The surface covered by the binder lay near the C-terminus of nucleoside 2-deoxyribosyltransferase, where helices flank a loop and acidic side chains sit among aromatic and aliphatic ones.

Target sequence: MKKILIGGSMKFRDTIKNTMKELENIGFEPLFPNIDYTEESRDVAETIEEKSKLVWDHLKAVEQADALYFIVPNGYMGTSCKIELGYALALKKPIYFSETTNDMGLDCYTEGFIKLEELHEWRSILCTS

Starting sequence of the 63-residue helical minibinder: RKLSRYQVERVGEAALAYMGAQGDTERIAETERLVAAIQQALDQGDQEQARALFDELKRLMAQ

Predicted structure:
């Protein structure tokens, strides 16, 4: 079963959860460590440390993935996603975005765009091996 | 993994929109030529050539 690491800001958690469900339904193993993570009242220092841990968990998952899928609504790609993108580039993993970031310096690293309404396209991309 | 005509077209469209907003007519022309060459390689079943040209397109986008 092919593994797809999903990148995306936690502000889009519901979209990410739906995407994971849809990918499972079509035969893939979606990866998004700590999808249910919530931040209670905390000071800024604790929030920074917790964000770092979340990024490190995702970086470990990049190593397991057969491809990466960044969900970037309205072109938004946050700092954590850019770190994951850089690691995926170093590991030569294929990278797809949900839509253009409107930033050629980011879009130049994608293999293509897979709309959230067209997740079936993943079967054409990963089904050949 | 295989390059698809659909994904090449969508990447090309994103690049052309970006370059059009910048008024970069020379990169627009080169992008259009590269996309056509990639599609021709795909028509011939030449995935290796299509991939090489796609990498060239991505390098042009990164300029």
């Amino acid at each position: 079963m092919k593994k797809i690491l999903i990148g995306g800001s936690m502000k889009f958690r519901d979209t990410i959860k739906n995407t994971m469900k849809e990918l499972e339904n079509i035969g893939f193993e979606p990866l998004f460590p700590n999808i249910d993570y919530t931040e209670e009242s905390r000071d800024v220092a604790e929030t920074i440390e917790e964000k770092s841990k979340l990024v490190w968990d995702h970086l470990k998952a990049v190593e397991q993935a057969d491809a990466l899928y960044f969900i970037v609504p309205n072109g938004y790609m946050g700092t954590s996603c850019k770190i994951e993108l850089g690691y995926a580039l170093a590991l030569k993993k294929p990278i797809y975005f949900s839509e253009t970031t409107n930033d050629m310096g980011l879009d130049c690293y994608t293999e293509g765009f897979i709309k959230l309404e067209e997740l079936h396209e993943w079967r054409s991309i990963l089904c050949t091996s | 993994r295989k390059l698809s005509r659909y994904q090449v077209e969508r990447v090309g469209e994103a690049a052309l929109a970006y370059m059009g907003a910048q008024g970069d007519t020379e990169r627009i022309a080169e992008t259009e030529r590269l996309v056509a060459a990639i599609q021709q390689a795909l028509d011939q079943g030449d995935q290796e050539q299509a991939r090489a040209l796609f990498d060239e397109l991505k390098r042009l986008m990164a300029q």

All structures and outcomes were computed rather than measured, each effect coming from a comparison of predicted interfaces. Below, residues numbered up to 63 are the binder's, and those with higher numbers are the target's.

## Trial 1: L3V/Q7K

L3V/Q7K shortened a loop residue and added a positive charge to helix 1. Neither old residue had assignable contacts, since the starting design could not be placed reliably on the target. The variant was predicted to bind less avidly than the start, which remained the running best. It too lacked a dependable placement, leaving the decline unexplained.

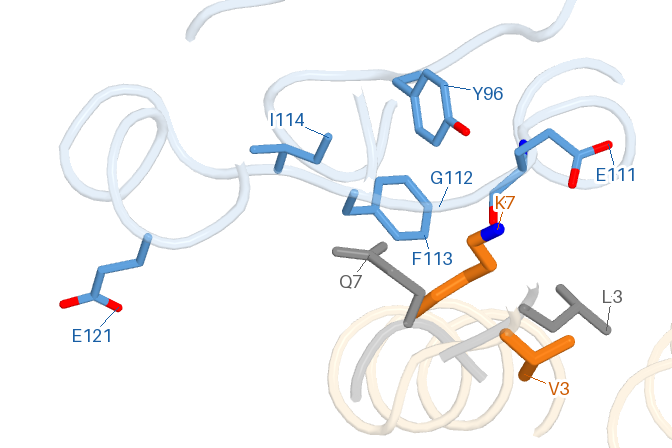
L3V/Q7K near target Glu111, Phe113 and Glu121, with old side chains in gray, new ones in orange and target residues in blue. In every panel, a dashed line is a polar contact in that particular model; the discussion ignores those that don't recur across predictions.

## Trial 2: Y6K/Y18H

Y6K/Y18H replaced two helix 1 tyrosines whose contacts were likewise unknown. Predicted binding was far better, and the variant became the running best. In the now well-defined complex, Lys6 lay against target Trp122, and His18 against Asn102, Asp103 and Met104. Lysine's methylene chain can rest on an aromatic ring, while histidine suits a partly polar patch, so either replacement may have helped.

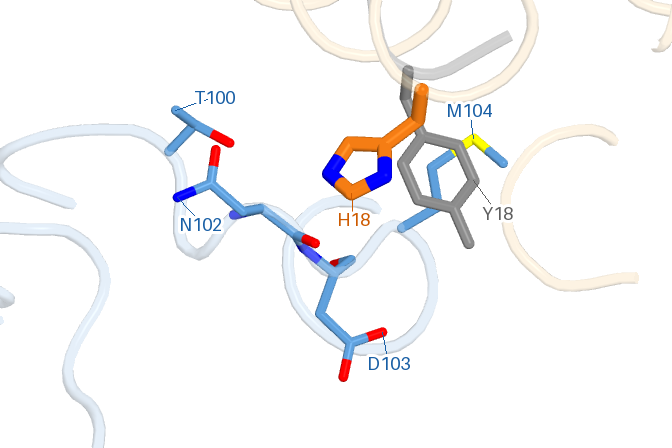
Y18H beside target Asn102, Asp103 and Met104.

## Trial 3: K2G/F54Y

K2G/F54Y changed loop residue Lys2, which had no lasting target contact, and Phe54 in helix 3, which rested on target Glu111. Its computed binding was judged worse, and it was discarded. Tyr54 kept that contact and added a hydrogen bond to the Thr110 backbone, so the contacts did not explain the loss.

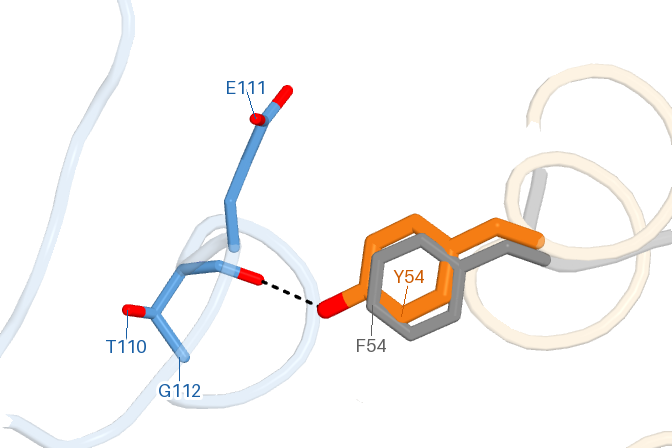
F54Y beside target Thr110, Glu111 and Gly112.

## Trial 4: K6F/K58L

K6F/K58L made two lysines hydrophobic. Lys6 had touched target Trp122, while Lys58 in helix 3 had touched Cys108, hydrogen-bonded to the Thr110 backbone and formed a salt bridge with Glu111. The prediction was a far poorer binder than the running best, with no reliable placement. Leucine can make neither polar interaction of Lys58, which may have contributed.

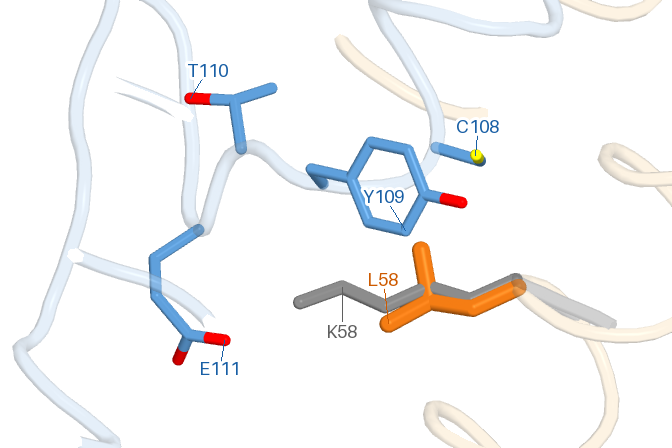
K58L laid onto the earlier design's pose, near target Cys108, Thr110 and Glu111.

## Trial 5: R51N/K58L

R51N/K58L removed two helix 3 charges, both previously paired with target Glu111. The prediction classed it as strongly affinity-reducing, and it was dropped. No clear binding mode remained, plausibly because this acidic loop residue favors positive partners.

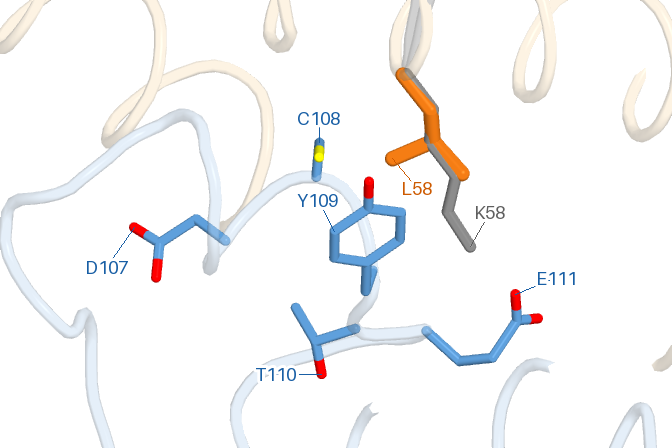
K58L superimposed on the earlier pose, alongside target Asp107 through Glu111.

## Trial 6: R1Y/V11A

R1Y/V11A replaced the terminal Arg1, which touched target Pro94 and paired with Glu111, and Val11 in helix 1, which lay against Phe113. The variant was expected to bind far less avidly than the running best. Its placement became uncertain, perhaps through the lost charge or because alanine covered less of the aromatic ring.

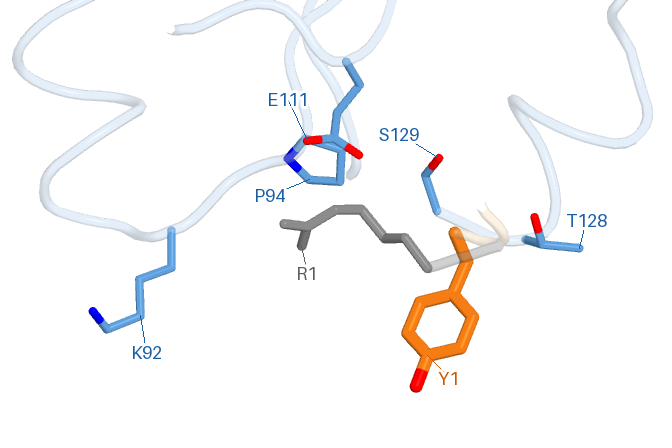
R1Y laid onto the earlier pose, near target Lys92, Pro94 and Glu111.

## Trial 7: E9V/M19Y

E9V/M19Y altered helix 1, where Glu9 had no stable target partner and Met19 touched target Met104. Modelled binding was better than that of the running best, and both replacements were carried forward. Neither new residue held a steady contact, but Glu121 gained packing from Lys6, a hydrogen bond from Gln7 and a salt bridge from Arg10. Removing a negative charge may have eased the helix's approach to this acidic patch, although E9V was not tested alone.

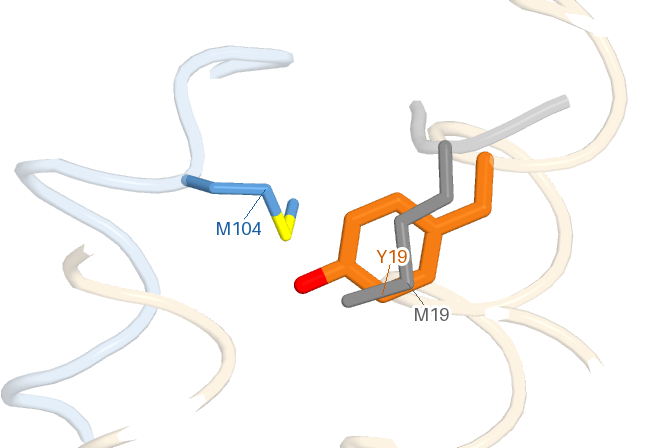
M19Y near target Met104.

## Trial 8: G20R/Q39T

G20R/Q39T changed positions in helices 1 and 2 that made no regular contact with the target. Its predicted binding was judged about equivalent, and the running best was retained. Neither new side chain engaged the target, consistent with the neutral result, though the Arg10 salt bridge to Glu121 was lost.

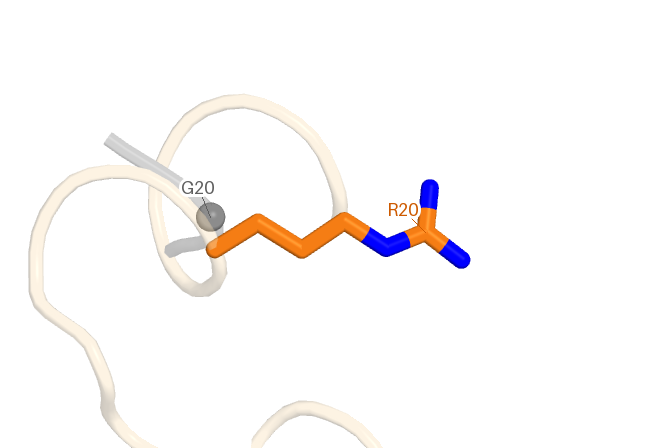
G20R, with no target residue close enough to be drawn.

## Trial 9: A14S/K58R

A14S/K58R replaced Ala14 in helix 1, which touched target Phe113, and Lys58, the partner of Cys108, Thr110 and Glu111. The result was a poorer predicted binder, which was not kept. Ser14 still touched Phe113, but Arg10 stopped packing there. Arg58 retained Cys108, moved its backbone hydrogen bond to Tyr109 and lacked the salt bridge, suggesting that geometry mattered here as well as charge.

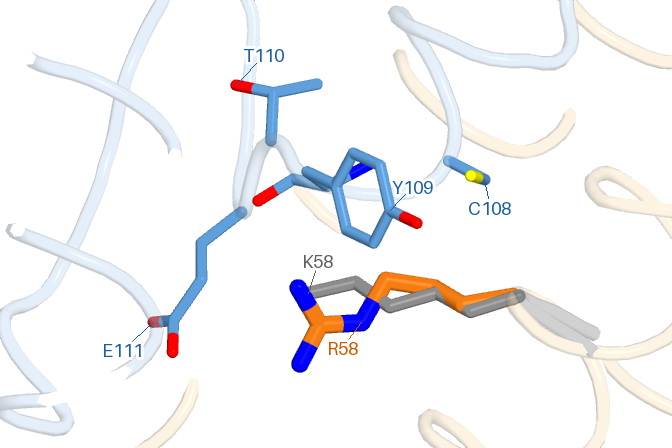
K58R beside target Cys108, Tyr109, Thr110 and Glu111.

## Trial 10: G20R/I38S

G20R/I38S changed Gly20 in helix 1 and Ile38 in helix 2, neither in sustained contact with the target. The pair was predicted to be affinity-enhancing and joined the running best. Both positions stayed out of contact. Elsewhere, Ser4 met target Ile125, and Lys6 traded its packing and salt bridge with Glu121 for a hydrogen bond to that residue's backbone and packing against Trp122. Arg1 lost its bridge to Glu111. The benefit was presumably indirect, perhaps a reseating of helix 1.

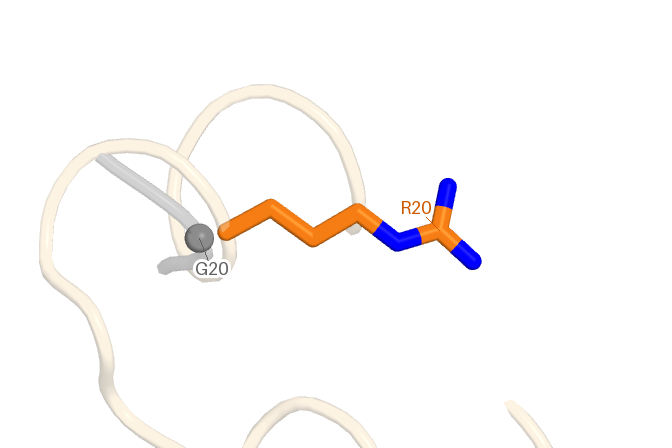
G20R, without any target residue near enough to show.

## Trial 11: K6G/M61I

K6G/M61I replaced Lys6, which now engaged target Glu121, Trp122 and Ile125, and Met61 in helix 3, which nestled among Met104, Asp107 and Cys108. The variant was predicted to bind far less avidly than the running best and could not be positioned with confidence. Either change could have been responsible, since glycine offers no side chain and branched isoleucine is less adaptable than methionine.

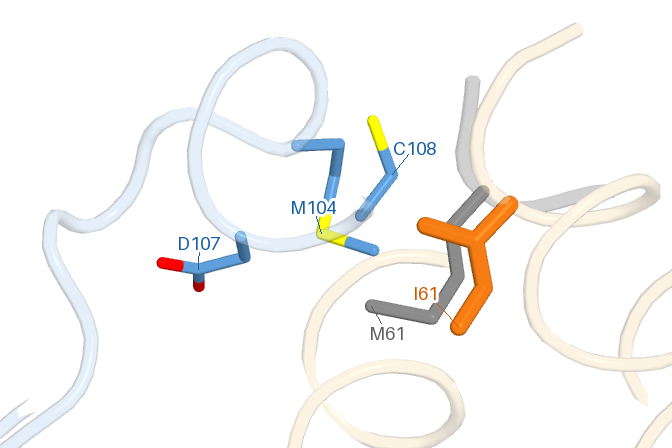
M61I beside target Met104, Asp107 and Cys108.

## Trial 12: K6F/K58L

K6F/K58L recurred on the newer design, where Lys6 bonded to the target's Glu121 backbone and Lys58 engaged Cys108 through Glu111. Computed binding was far worse than that of the running best. Phe6 lay against Ile114, Glu118 and Glu121, while Leu58 kept only Cys108. Ser4 left Ile125, Gln7 lost contacts with Glu111, and Arg10 approached the like-charged Lys115. Losing the lysines' polar bonds probably outweighed a restored salt bridge from Arg1 to Glu111.

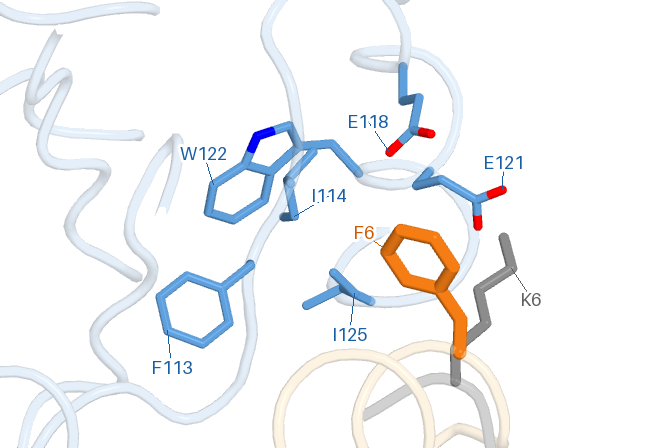
K6F among target Ile114, Glu118, Glu121 and Trp122.

## Trial 13: K6V/F54R

K6V/F54R shortened the residue lying on target Trp122 and Ile125 and put a charge in place of the ring on Glu111. Its modelled binding was judged far worse, and it was discarded. Arg54 formed a salt bridge with Glu111, but Val6 had no persistent contact and Ser4 left Ile125. Gln7 gained Gly112 while losing its hydrogen bonds to Glu111. Valine was probably too short to stand in for lysine.

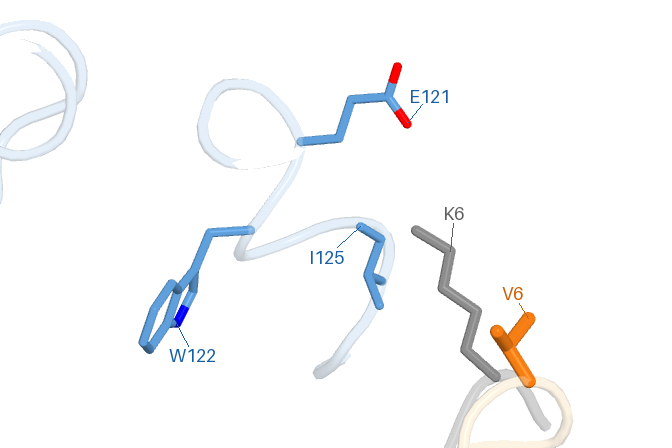
K6V near target Glu121, Trp122 and Ile125.

## Trial 14: H18R/K58L

H18R/K58L replaced His18, which rested on target Met104, and Lys58, which bonded to Thr110 and Glu111. This gave a far poorer predicted binder than the running best, with no trustworthy placement. The loss again fitted a need for lysine at position 58, although Arg18 may have contributed.

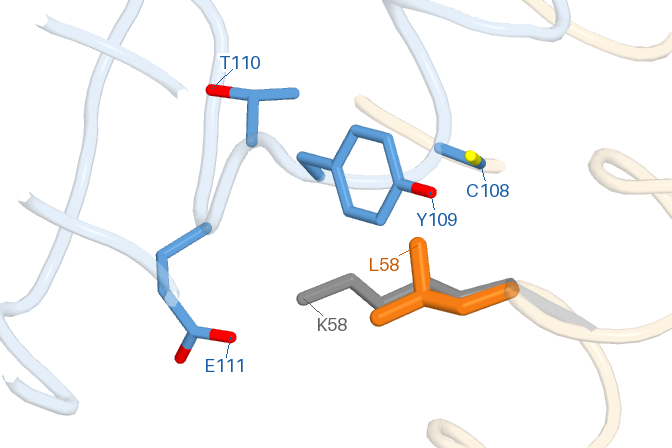
K58L overlaid on the earlier pose, beside target Cys108 through Glu111.

## Trial 15: R10M/K58T

R10M/K58T replaced the same lysine together with Arg10 in helix 1, which lay against target Phe113 and Trp122, hydrogen-bonded to the Phe113 backbone and paired with Glu118. The pair was computed to be strongly affinity-reducing and was dropped. No dependable complex emerged, probably because neither neutral side chain could supply the lost salt bridges.

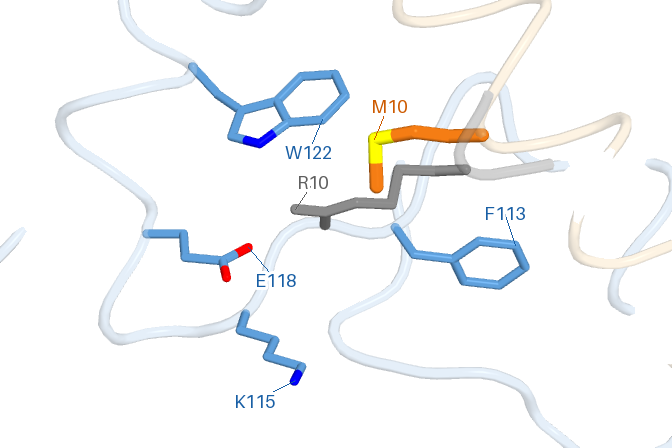
R10M near target Phe113, Lys115, Glu118 and Trp122.

## Trial 16: K6R/H18M

K6R/H18M exchanged the lysine on target Glu121, Trp122 and Ile125 and the histidine on Met104. The variant was expected to bind less avidly than the running best. Met18 touched Asn102 and Met104. Arg6 kept Trp122 and paired with Glu118 and Glu121, and Arg1 regained its bridge to Glu111. These gains may not have offset the loss of position 6's backbone hydrogen bond and Ile125 packing, or of contacts between Gln7 and Glu111.

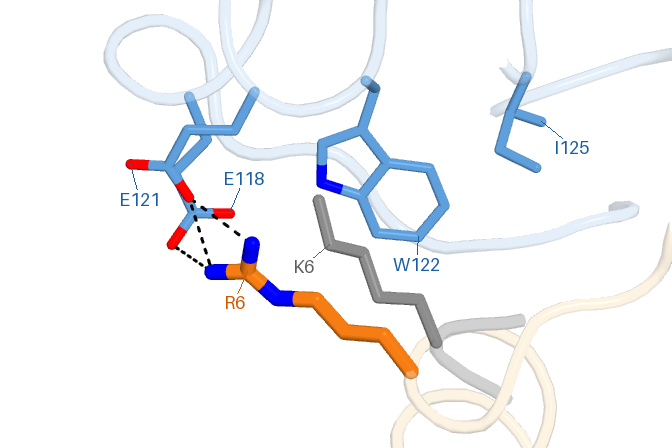
K6R among target Glu118, Glu121, Trp122 and Ile125.

## Trial 17: Y19L/F54V

Y19L/F54V removed the rings of Tyr19, which by then touched target Met104, and Phe54, which rested on Glu111. Predicted binding was far worse than that of the running best, and the binder's position became uncertain. The smaller side chains may have left gaps at either site.

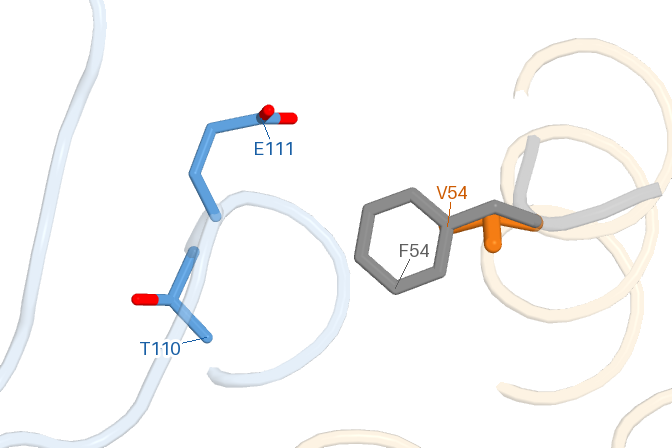
F54V laid onto the earlier pose, near target Thr110 and Glu111.

## What the predictions favored

The best design came from trial 10 and carried Y6K/E9V/Y18H/M19Y/G20R/I38S. It had a confidently modelled interface and was predicted to bind far better than the start.

Final sequence: RKLSRKQVVRVGEAALAHYRAQGDTERIAETERLVAASQQALDQGDQEQARALFDELKRLMAQ

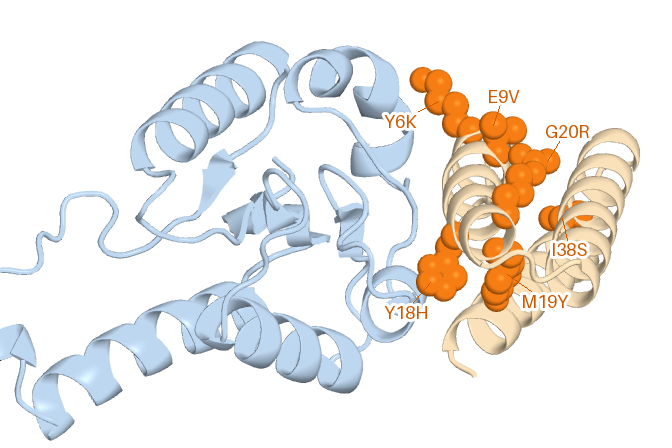
The final complex, with the target in pale blue, the binder in pale orange and side chains differing from the start as orange spheres.

Because replacements came in pairs, preferences at single positions remained inferences. On helix 1, the predictions favored long basic side chains that combined packing with backbone hydrogen bonds: Lys6 at target Glu121, Trp122 and Ile125, and Arg10 at Phe113 and Trp122, with its charge on Glu118. Gln7 hydrogen-bonded to Glu111, the small nonpolar Val11 and Ala14 covered Phe113, and the rings of His18 and Tyr19 met Met104.

On helix 3, they favored positive Arg51 and Lys58 and aromatic Phe54 around target Glu111, with Lys58 also reaching the Thr110 backbone, and flexible Met61 against Met104, Asp107 and Cys108. Every variant that replaced Lys6 or Lys58 was predicted to bind worse, even with arginine, as was every variant that replaced Phe54. The predictions thus argued against removing the basic residues facing the target's glutamates, trimming the packing side chains, or adding salt bridges at the expense of existing hydrogen bonds.